The target was the sulfur carrier subunit of molybdopterin synthase from Gammaproteobacteria, with the sequence: MAKLLFFGSLPDKLGLGSQDIPLPFTVKDVRGLLEWLRRRGRNWELFLAEDRVQVTVNKHFAELETKVNDEDEIAIISIGLR

The starting binder was an antibody Fv, comprising heavy chain (HC) and light chain (LC) variable domains: VH: QVQLQESGPGLVKPSETLSLTCTVSGFSGDPPLLHWVRQAPGKGLEWLGVILAPELIYYNTPFTSRLTISVDTSKNQFSLKLSSVTAADTAVYYCARMERISLLHWGQGTLVTVSS VL: EIVLTQSPDFQSVTPKEKVTITCRASQSVGSSLHWYQQKPDQSPKLLIKHATTLHSGIPSRFSGSGSGTDFTLTINSLEAEDAATYYCQQSYMVQLTFGQGTKLEIK

A model of the two together, with the target as the first chain:
């Protein structure tokens, strides 16, 4: 299972701070992960936009194309503008 | 425009704690990702640490016992404290904002001298 | 820790010459390598991100290449204003590191 960790304003906006969850086989990278998570509801759609978060995978700064797998620790952090 | 301004005392005595503040303006929403970088006179850039969130902070390994980075999100004010300083800690200290993966915006820097 | 080693440490150059600066990483950083320019008494300035991407507003005479462990910054026709110290920096790990710097001076 992947470990999702939410930081900044995200725990309050999303209603949870962490989650252990199996990734669907269709989720291959950070972009796909964010798309999948955004389907959960309006606040997920709003606050997990690609330009509103920074992502790390196993303590590496991630780009949208960075691969993700089960067993990864994935931190998603809300960021300030510009 | 995002603007960063470092502030703090210019002189600190050996063995004391160096304290700096970075004030960030020109943005809205969540606080920006902020790094601290220093540069000793005539030397290269040395990364000190990053605060990604109030509860998520990474330090450069040699500094983990002496360095504390924090943020007051209500004031958009970031702090750096370096304890037990020596002359080797004399440097220009910068705060810098990360945009995705690169350090795009830098403060003008503040010189801190460690001397008796 | 990922160590970045730049070469050369110092170079005296003539205007209009092509200048090449290298950066070698102690382990692969993929394309997560960036270049900065720092002039005396100024803050560093981003030139190139992701090894090859020229930052907005940076003159086209600057270019970057490489991936993995070996990276190059090129200035194709040096201008007098390019006299500065240049740093590479990796962001592959959250613990960032900089190269030791390369100082360029005009002959």
């Amino acid at each position: 299972m992947a470990k999702l960790l939410f930081f900044g304003s995200l725990p309050d906006k999303l209603g949870l701070g962490s989650q252990d969850i199996p990734l669907p086989f269709t989720v291959k990278d950070v972009r796909g992960l964010l798309e999948w998570l955004r389907r959960r509801g309006r606040n997920w759609e709003l606050f997990l936009a690609e330009d509103r978060v920074q992502v790390t995978v196993n303590k590496h700064f991630a780009e949208l194309e960075t691969k993700v797998n089960d067993e990864d620790e994935i931190a998603i952090i809300s960021i300030g503008l510009r | 425009q995002v603007q960063l301004q470092e502030s703090g005392p210019g002189l600190v005595k050996p063995s004391e704690t160096l304290s700096l503040t970075c004030t960030v303006s020109g943005f809205s929403g969540d606080p920006p990702l902020l790094h601290w970088v220093r540069q000793a006179p005539g030397k290269g850039l040395e990364w000190l640490g990053v605060i990604l969130a109030p509860e998520l902070i990474y330090y450069n390994t040699p500094f983990t016992s002496r360095l504390t980075i924090s943020v007051d999100t209500s004031k958009n004010q970031f702090s750096l404290k370096l304890s037990s300083v020596t002359a080797a800690d004399t440097a220009v200290y910068y705060c810098a904002r990360m945009e995705r993966i690169s350090l795009l915006h830098w403060g003008q820097g503040t010189l801190v001298t460690v001397s008796s | 820790e990922i160590v970045l080693t730049q070469s050369p440490d110092f170079q005296s150059v003539t205007p209009k010459e092509k200048v090449t600066i290298t950066c070698r990483a102690s382990q692969s950083v993929g394309s997560s390598l960036h270049w900065y320019q720092q002039k005396p008494d100024q803050s560093p300035k981003l030139l190139i991100k992701h090894a090859t991407t020229l930052h907005s507003g940076i003159p086209s005479r600057f270019s970057g290449s490489g991936s993995g462990t070996d990276f190059t910054l090129t200035i194709n026709s040096l201008e007098a204003e390019d006299a500065a110290t240049y740093y590479c920096q990796q962001s592959y790990m959250v613990q960032l590191t900089f190269g030791q710097g390369t100082k360029l001076e005009i002959k």

The site comprised target strand residues Phe6, Phe7, Gln54, Thr56, Ile77 and Ser78, helical Ser9, and loop residues Gly8, Lys59 to Phe61, Glu63 and Ile79 to Arg82. In the starting complex, CDR-H1 lay along the target's C-terminal segment, CDR-H2 covered Phe7 and Ile77, and CDR-H2, CDR-H3 and CDR-L3 converged on Phe61. Residues are numbered sequentially along each chain, without an antibody numbering scheme.

All structures and rankings here are predictions, with no measurement of binding behind them. Each variant was compared with the parent sequence, the highest-ranked design at that point.

## HC S28W

HC Ser28, in CDR-H1, formed a main-chain hydrogen bond with target Leu81. With tryptophan in its place, the variant ranked about level with the parent sequence, and serine was kept. The hydrogen bond was lost and the tryptophan lay against target Arg82, suggesting an even exchange at the edge of the site.

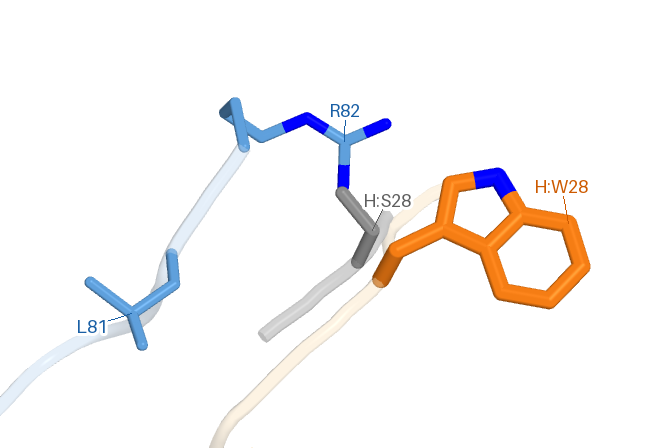
HC S28W is shown beside target Leu81 and Arg82, with the old side chain in gray, the new one in orange and target residues in blue. Here and below, any dashes link polar atoms that lie close in one sampled model; only those that persist from model to model count as bonds in the text.

## HC P32Y

Tyrosine replaced HC Pro32, a CDR-H1 residue that only grazed target Gly80. The ranking was essentially unchanged, and proline stayed. The tyrosine found no lasting contact, but the surrounding interface shifted. HC Asp30 gave up its hydrogen bonds to target Ser9 and Ser78 and its packing on Ser78, and formed a salt bridge with Arg82. HC Ser28 and HC Arg97 gained hydrogen bonds to the target backbone at Arg82 and Ile79, respectively. These gains and losses may have cancelled.

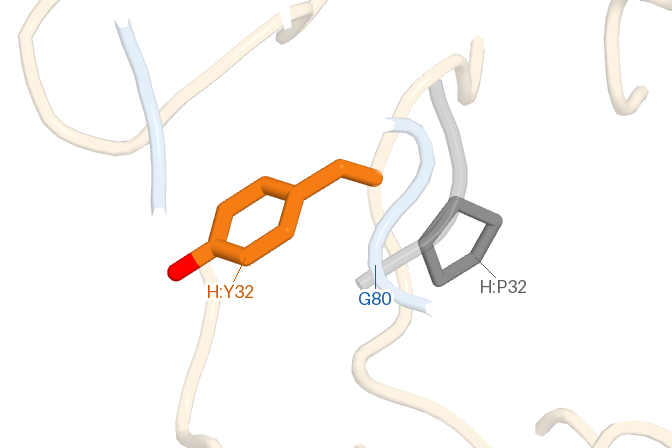
HC P32Y is shown with target Gly80.

## HC I101L

In CDR-H3, HC Ile101 rested against target Glu63 and was changed to its isomer, leucine. This variant ranked higher and became the parent sequence. Leucine reached target Phe61 as well as Glu63, although neighbouring HC Arg100 lost its hydrogen bonds to target Glu50, Val53 and Gln54. Moving the branch point one carbon outward probably gave a nonpolar fit against the aromatic ring that outweighed those polar contacts.

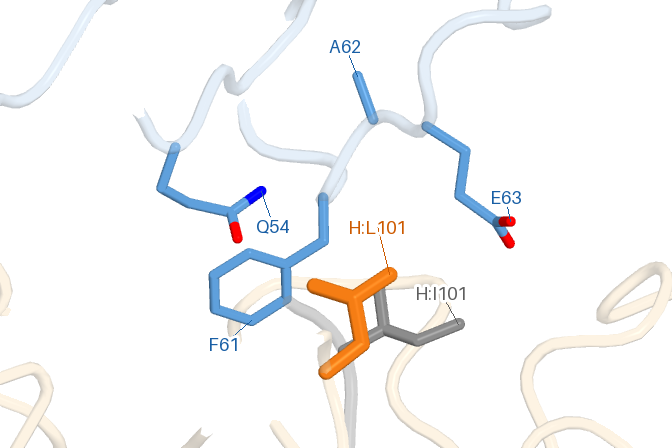
HC I101L is shown among target Gln54, Phe61, Ala62 and Glu63.

## HC E55A

HC Glu55, which lay against target Phe7 from CDR-H2, was shortened to alanine. The variant ranked much as the parent sequence did and was not retained. Alanine only brushed Phe7, so neither the packing nor the charge of the glutamate appeared to bring much net benefit.

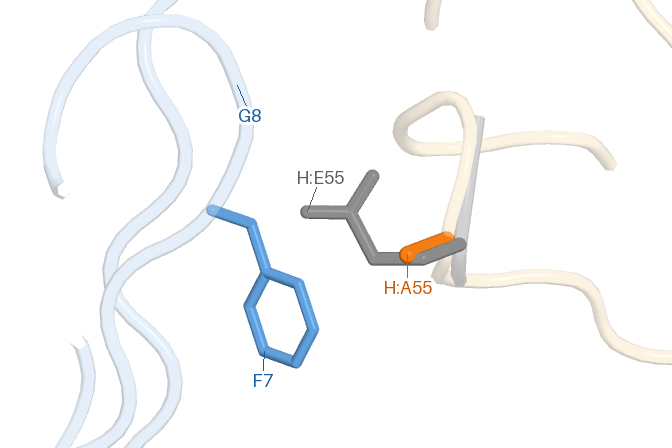
HC E55A is shown next to target Phe7 and Gly8.

## HC L33I

HC Leu33 in CDR-H1 contacted target Gln54 and Ile79. Changing it to isoleucine gave a higher-ranking variant, and the change was carried forward with HC I101L. Isoleucine touched the same target residues, so the contacts alone did not explain the gain. Its β-branched shape may have fitted that surface more closely or steadied the loop.

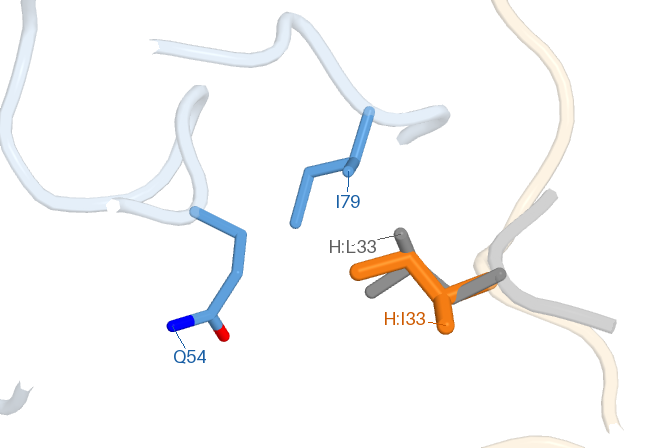
HC L33I is shown with target Gln54 and Ile79.

## HC M98L

Leucine was substituted for HC Met98, a CDR-H3 residue in contact with target Phe61. The variant ranked far lower and was discarded. Leucine still met Phe61, and HC Leu52 gained a contact with target Ile77, leaving no obvious loss to account for the fall. Possibly the flexible, unbranched methionine adapted to the ring in a way that leucine could not.

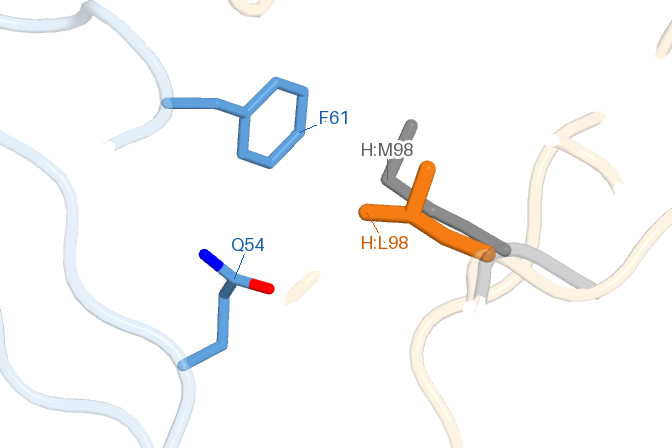
HC M98L is shown near target Gln54 and Phe61.

## HC A53D

HC Ala53 in CDR-H2, in marginal contact with target Phe7, Gly8 and Ile77, was changed to aspartate. The result ranked far below the parent sequence, which kept its alanine. Aspartate pressed against Phe7 and hydrogen-bonded to the Gly8 backbone, while HC Glu55 lost its contact with Phe7. The new bond probably could not repay the cost of placing a carboxylate beside a hydrophobic patch and close to another acidic residue.

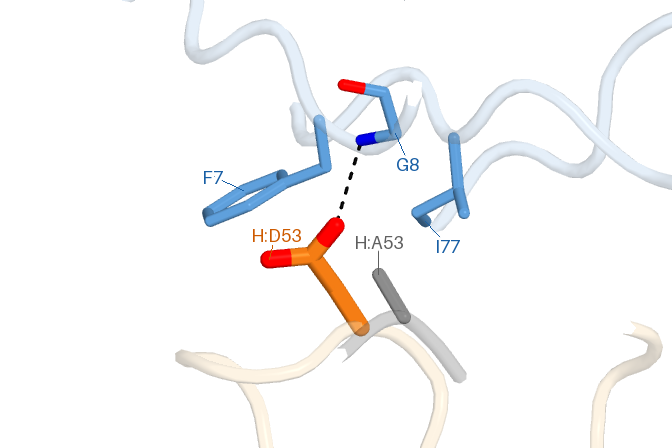
HC A53D is shown with target Phe7, Gly8 and Ile77.

## HC I33N

HC Ile33, lying against target Gln54 and Ile79, was replaced by asparagine, which is similar in size but polar. This variant ranked far lower, and isoleucine remained. Asparagine formed a hydrogen bond to Gln54 but lost the packing against both residues, and HC Asp30 also lost its contact with target Ile79. Taken with the leucine and isoleucine results, this suggested that the position depended on nonpolar packing that a hydrogen bond could not replace.

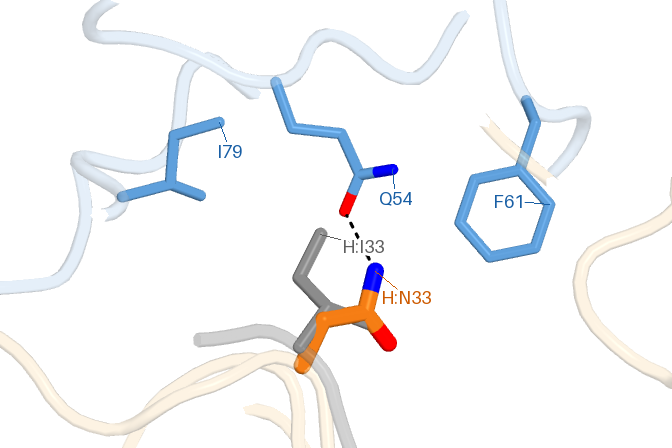
HC I33N is shown among target Gln54, Phe61 and Ile79.

## LC V94F

LC Val94 in CDR-L3 sat against target Lys59 and Phe61 and shared a main-chain hydrogen bond with Lys59. Phenylalanine at this position ranked lower and was not adopted. The ring spread across target Thr56, Lys59, His60 and Phe61, but the main-chain bond disappeared. Elsewhere, HC Val2 met target Arg82 and LC Ser32 hydrogen-bonded to target Glu63. The larger side chain may have pushed the loop out of its backbone pairing, at a cost the added contacts did not cover.

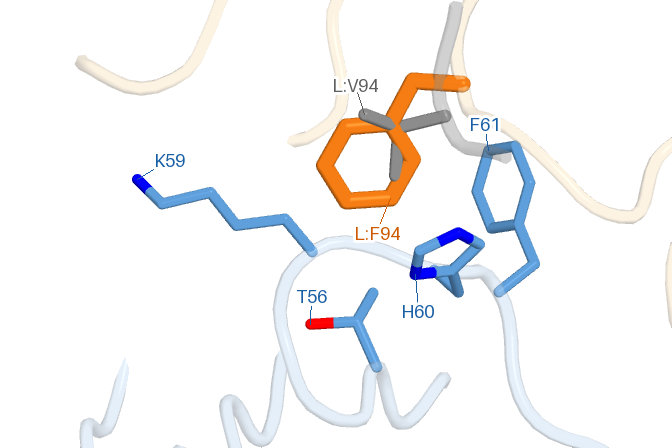
LC V94F is shown with target Thr56, Lys59, His60 and Phe61.

## HC F27L

HC Phe27 in CDR-H1, which leaned on target Gly80 and Leu81, was changed to leucine. The ranking hardly moved, so the parent sequence stood. Leucine contacted target Arg82 instead. As at HC position 28, the end of the target chain seemed able to accept different arrangements about equally well.

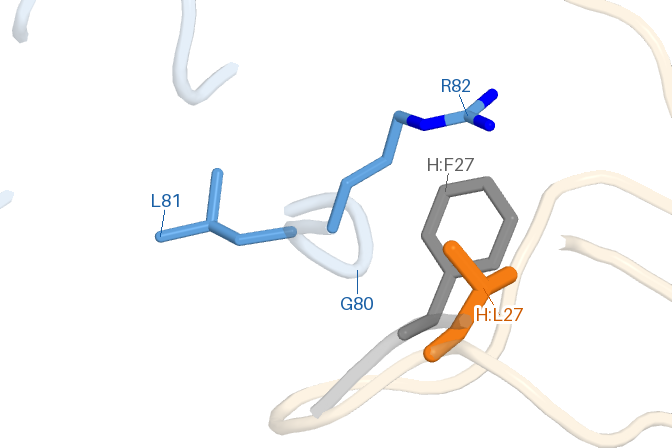
HC F27L is shown alongside target Gly80, Leu81 and Arg82.

## HC L101Y

Tyrosine was introduced in place of HC Leu101, which touched target Phe61 and Glu63. The variant ranked far lower than the parent sequence, and leucine was kept. Tyrosine preserved both contacts, added target Gln54 and Ala62, and hydrogen-bonded to the Ala62 backbone, so lost contacts were not the explanation. Across the residues tried here, the likeliest reading was that the space suited leucine's shape and took a bulky, polar-tipped ring only with strain.

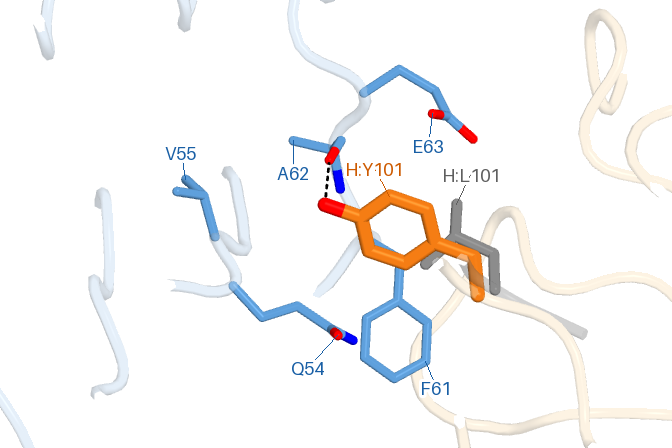
HC L101Y is shown among target Gln54, Val55, Phe61, Ala62 and Glu63.

## LC Y92T

LC Tyr92 in CDR-L3 lay against target His60 and made a main-chain hydrogen bond with target Phe61. Its replacement by threonine left the rank about the same and was not carried forward. The hydrogen bond survived, whereas the His60 contact was lost, as was that between LC Leu96 and target Phe61. The aromatic side chain thus appeared dispensable, perhaps because this position contributed mainly through its backbone.

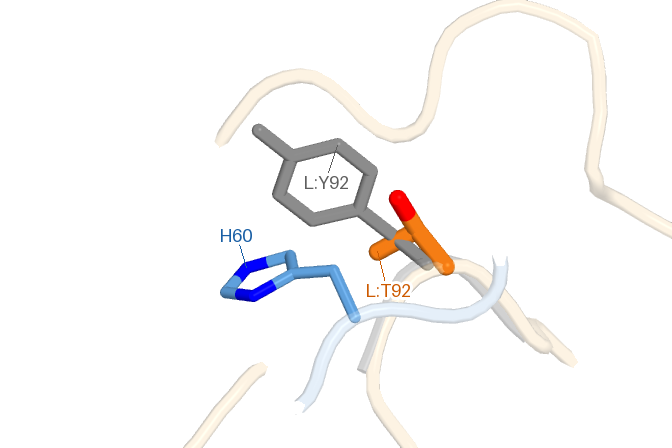
LC Y92T is shown beside target His60.

## HC Y58N

HC Tyr58 in CDR-H2 made only glancing contact with target Lys59 and was changed to asparagine. The variant ranked on a par with the parent sequence, and tyrosine was retained. Asparagine had no persistent target contact, while HC Leu52 gained one with target Ile77 and HC Phe27 lost one with target Gly80. This was consistent with a peripheral role for the position.

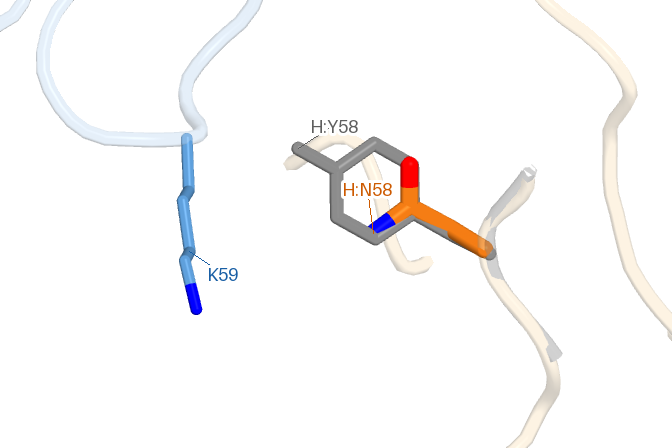
HC Y58N is shown with target Lys59.

## HC L52F

Phenylalanine replaced HC Leu52, the CDR-H2 residue that abutted target Phe61. This change ranked far lower and was dropped. The ring contacted target Thr56 and Ile77 in addition to Phe61. Since the side chain remained hydrophobic, size or shape was the more probable cause, with a rigid ring crowding the target's strands.

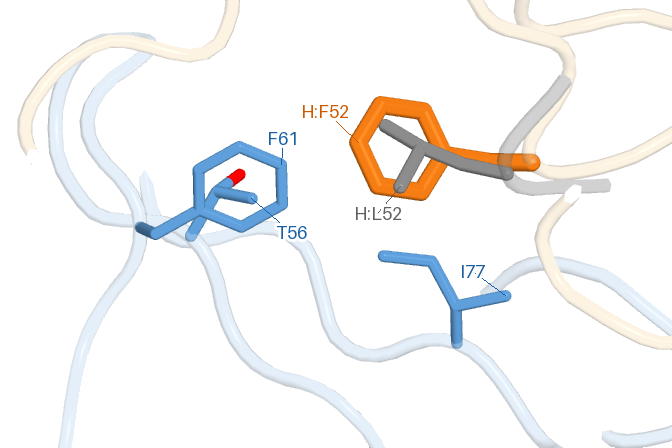
HC L52F is shown near target Thr56, Phe61 and Ile77.

## LC M93S

LC Met93 in CDR-L3, which rested on target His60, was changed to serine. The variant ranked higher and became the parent sequence. Serine made only faint contact with target Lys59, His60 and Phe61, so no new interaction clearly explained the improvement. A small polar residue may have been easier to accommodate between LC Tyr92 and LC Val94, both of which paired with the target backbone.

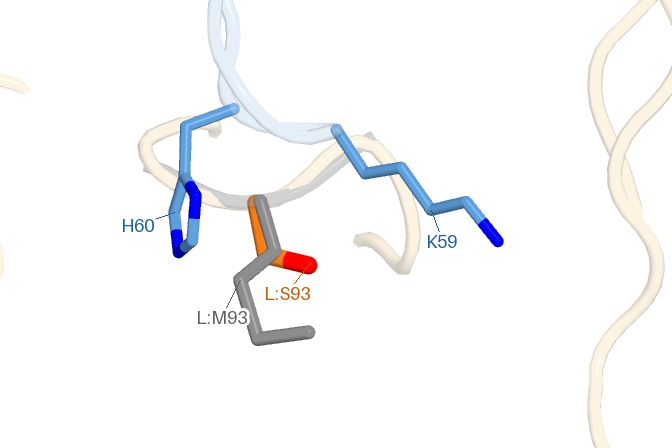
LC M93S is shown next to target Lys59 and His60.

## The resulting design and the target's preferences

The best design overall carried HC L33I/I101L and LC M93S. It ranked far higher than the starting design, and its interface was predicted with confidence. Its sequence was: VH: QVQLQESGPGLVKPSETLSLTCTVSGFSGDPPILHWVRQAPGKGLEWLGVILAPELIYYNTPFTSRLTISVDTSKNQFSLKLSSVTAADTAVYYCARMERLSLLHWGQGTLVTVSS VL: EIVLTQSPDFQSVTPKEKVTITCRASQSVGSSLHWYQQKPDQSPKLLIKHATTLHSGIPSRFSGSGSGTDFTLTINSLEAEDAATYYCQQSYSVQLTFGQGTKLEIK

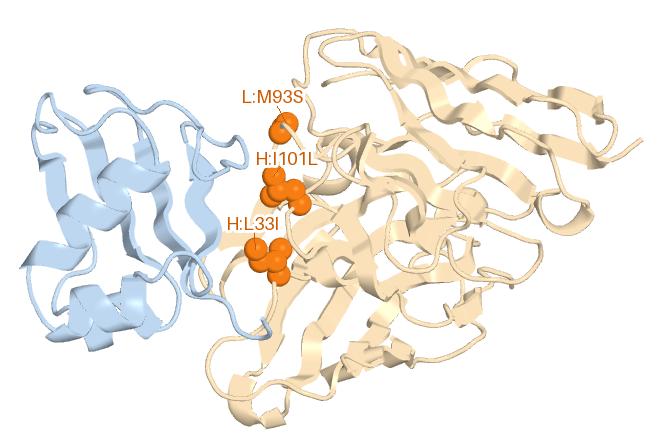
The whole final complex is shown with the target in pale blue, the binder in pale orange and the side chains that differ from the start as orange spheres.

The modelled interface centred on target Phe61, which was surrounded by HC Leu52, Met98 and Leu101 and by LC Val94 and Leu96. Here the predictions favored nonaromatic, hydrophobic side chains of particular shapes: leucine at HC 52 and 101, methionine at HC 98 and valine at LC 94. Against target Gln54 and Ile79 they favored an aliphatic residue at HC 33, with isoleucine the best of those tried. Beside target Phe7 and Ile77, which HC Leu56 covered, they preferred small, neutral alanine to aspartate at HC 53.

Hydrogen bonds framed this core. LC Tyr92 and Val94 paired with the backbone of target Phe61 and Lys59, with serine favored over methionine at LC 93 between them. HC Asp30 bonded to target Ser9 and Ser78 and, with HC Pro31, to the Gly80 backbone, although neither binder residue was varied. HC 27, 28, 32, 55 and 58 and LC 92 each tolerated the change tried.

For predicted binding, the changes to avoid were aromatic rings at HC 52, HC 101 and LC 94, leucine at HC 98, aspartate at HC 53 and asparagine at HC 33. Several of these added contacts or hydrogen bonds and still ranked lower. Overall, the predictions favored a closely fitted nonpolar core with its backbone pairing intact.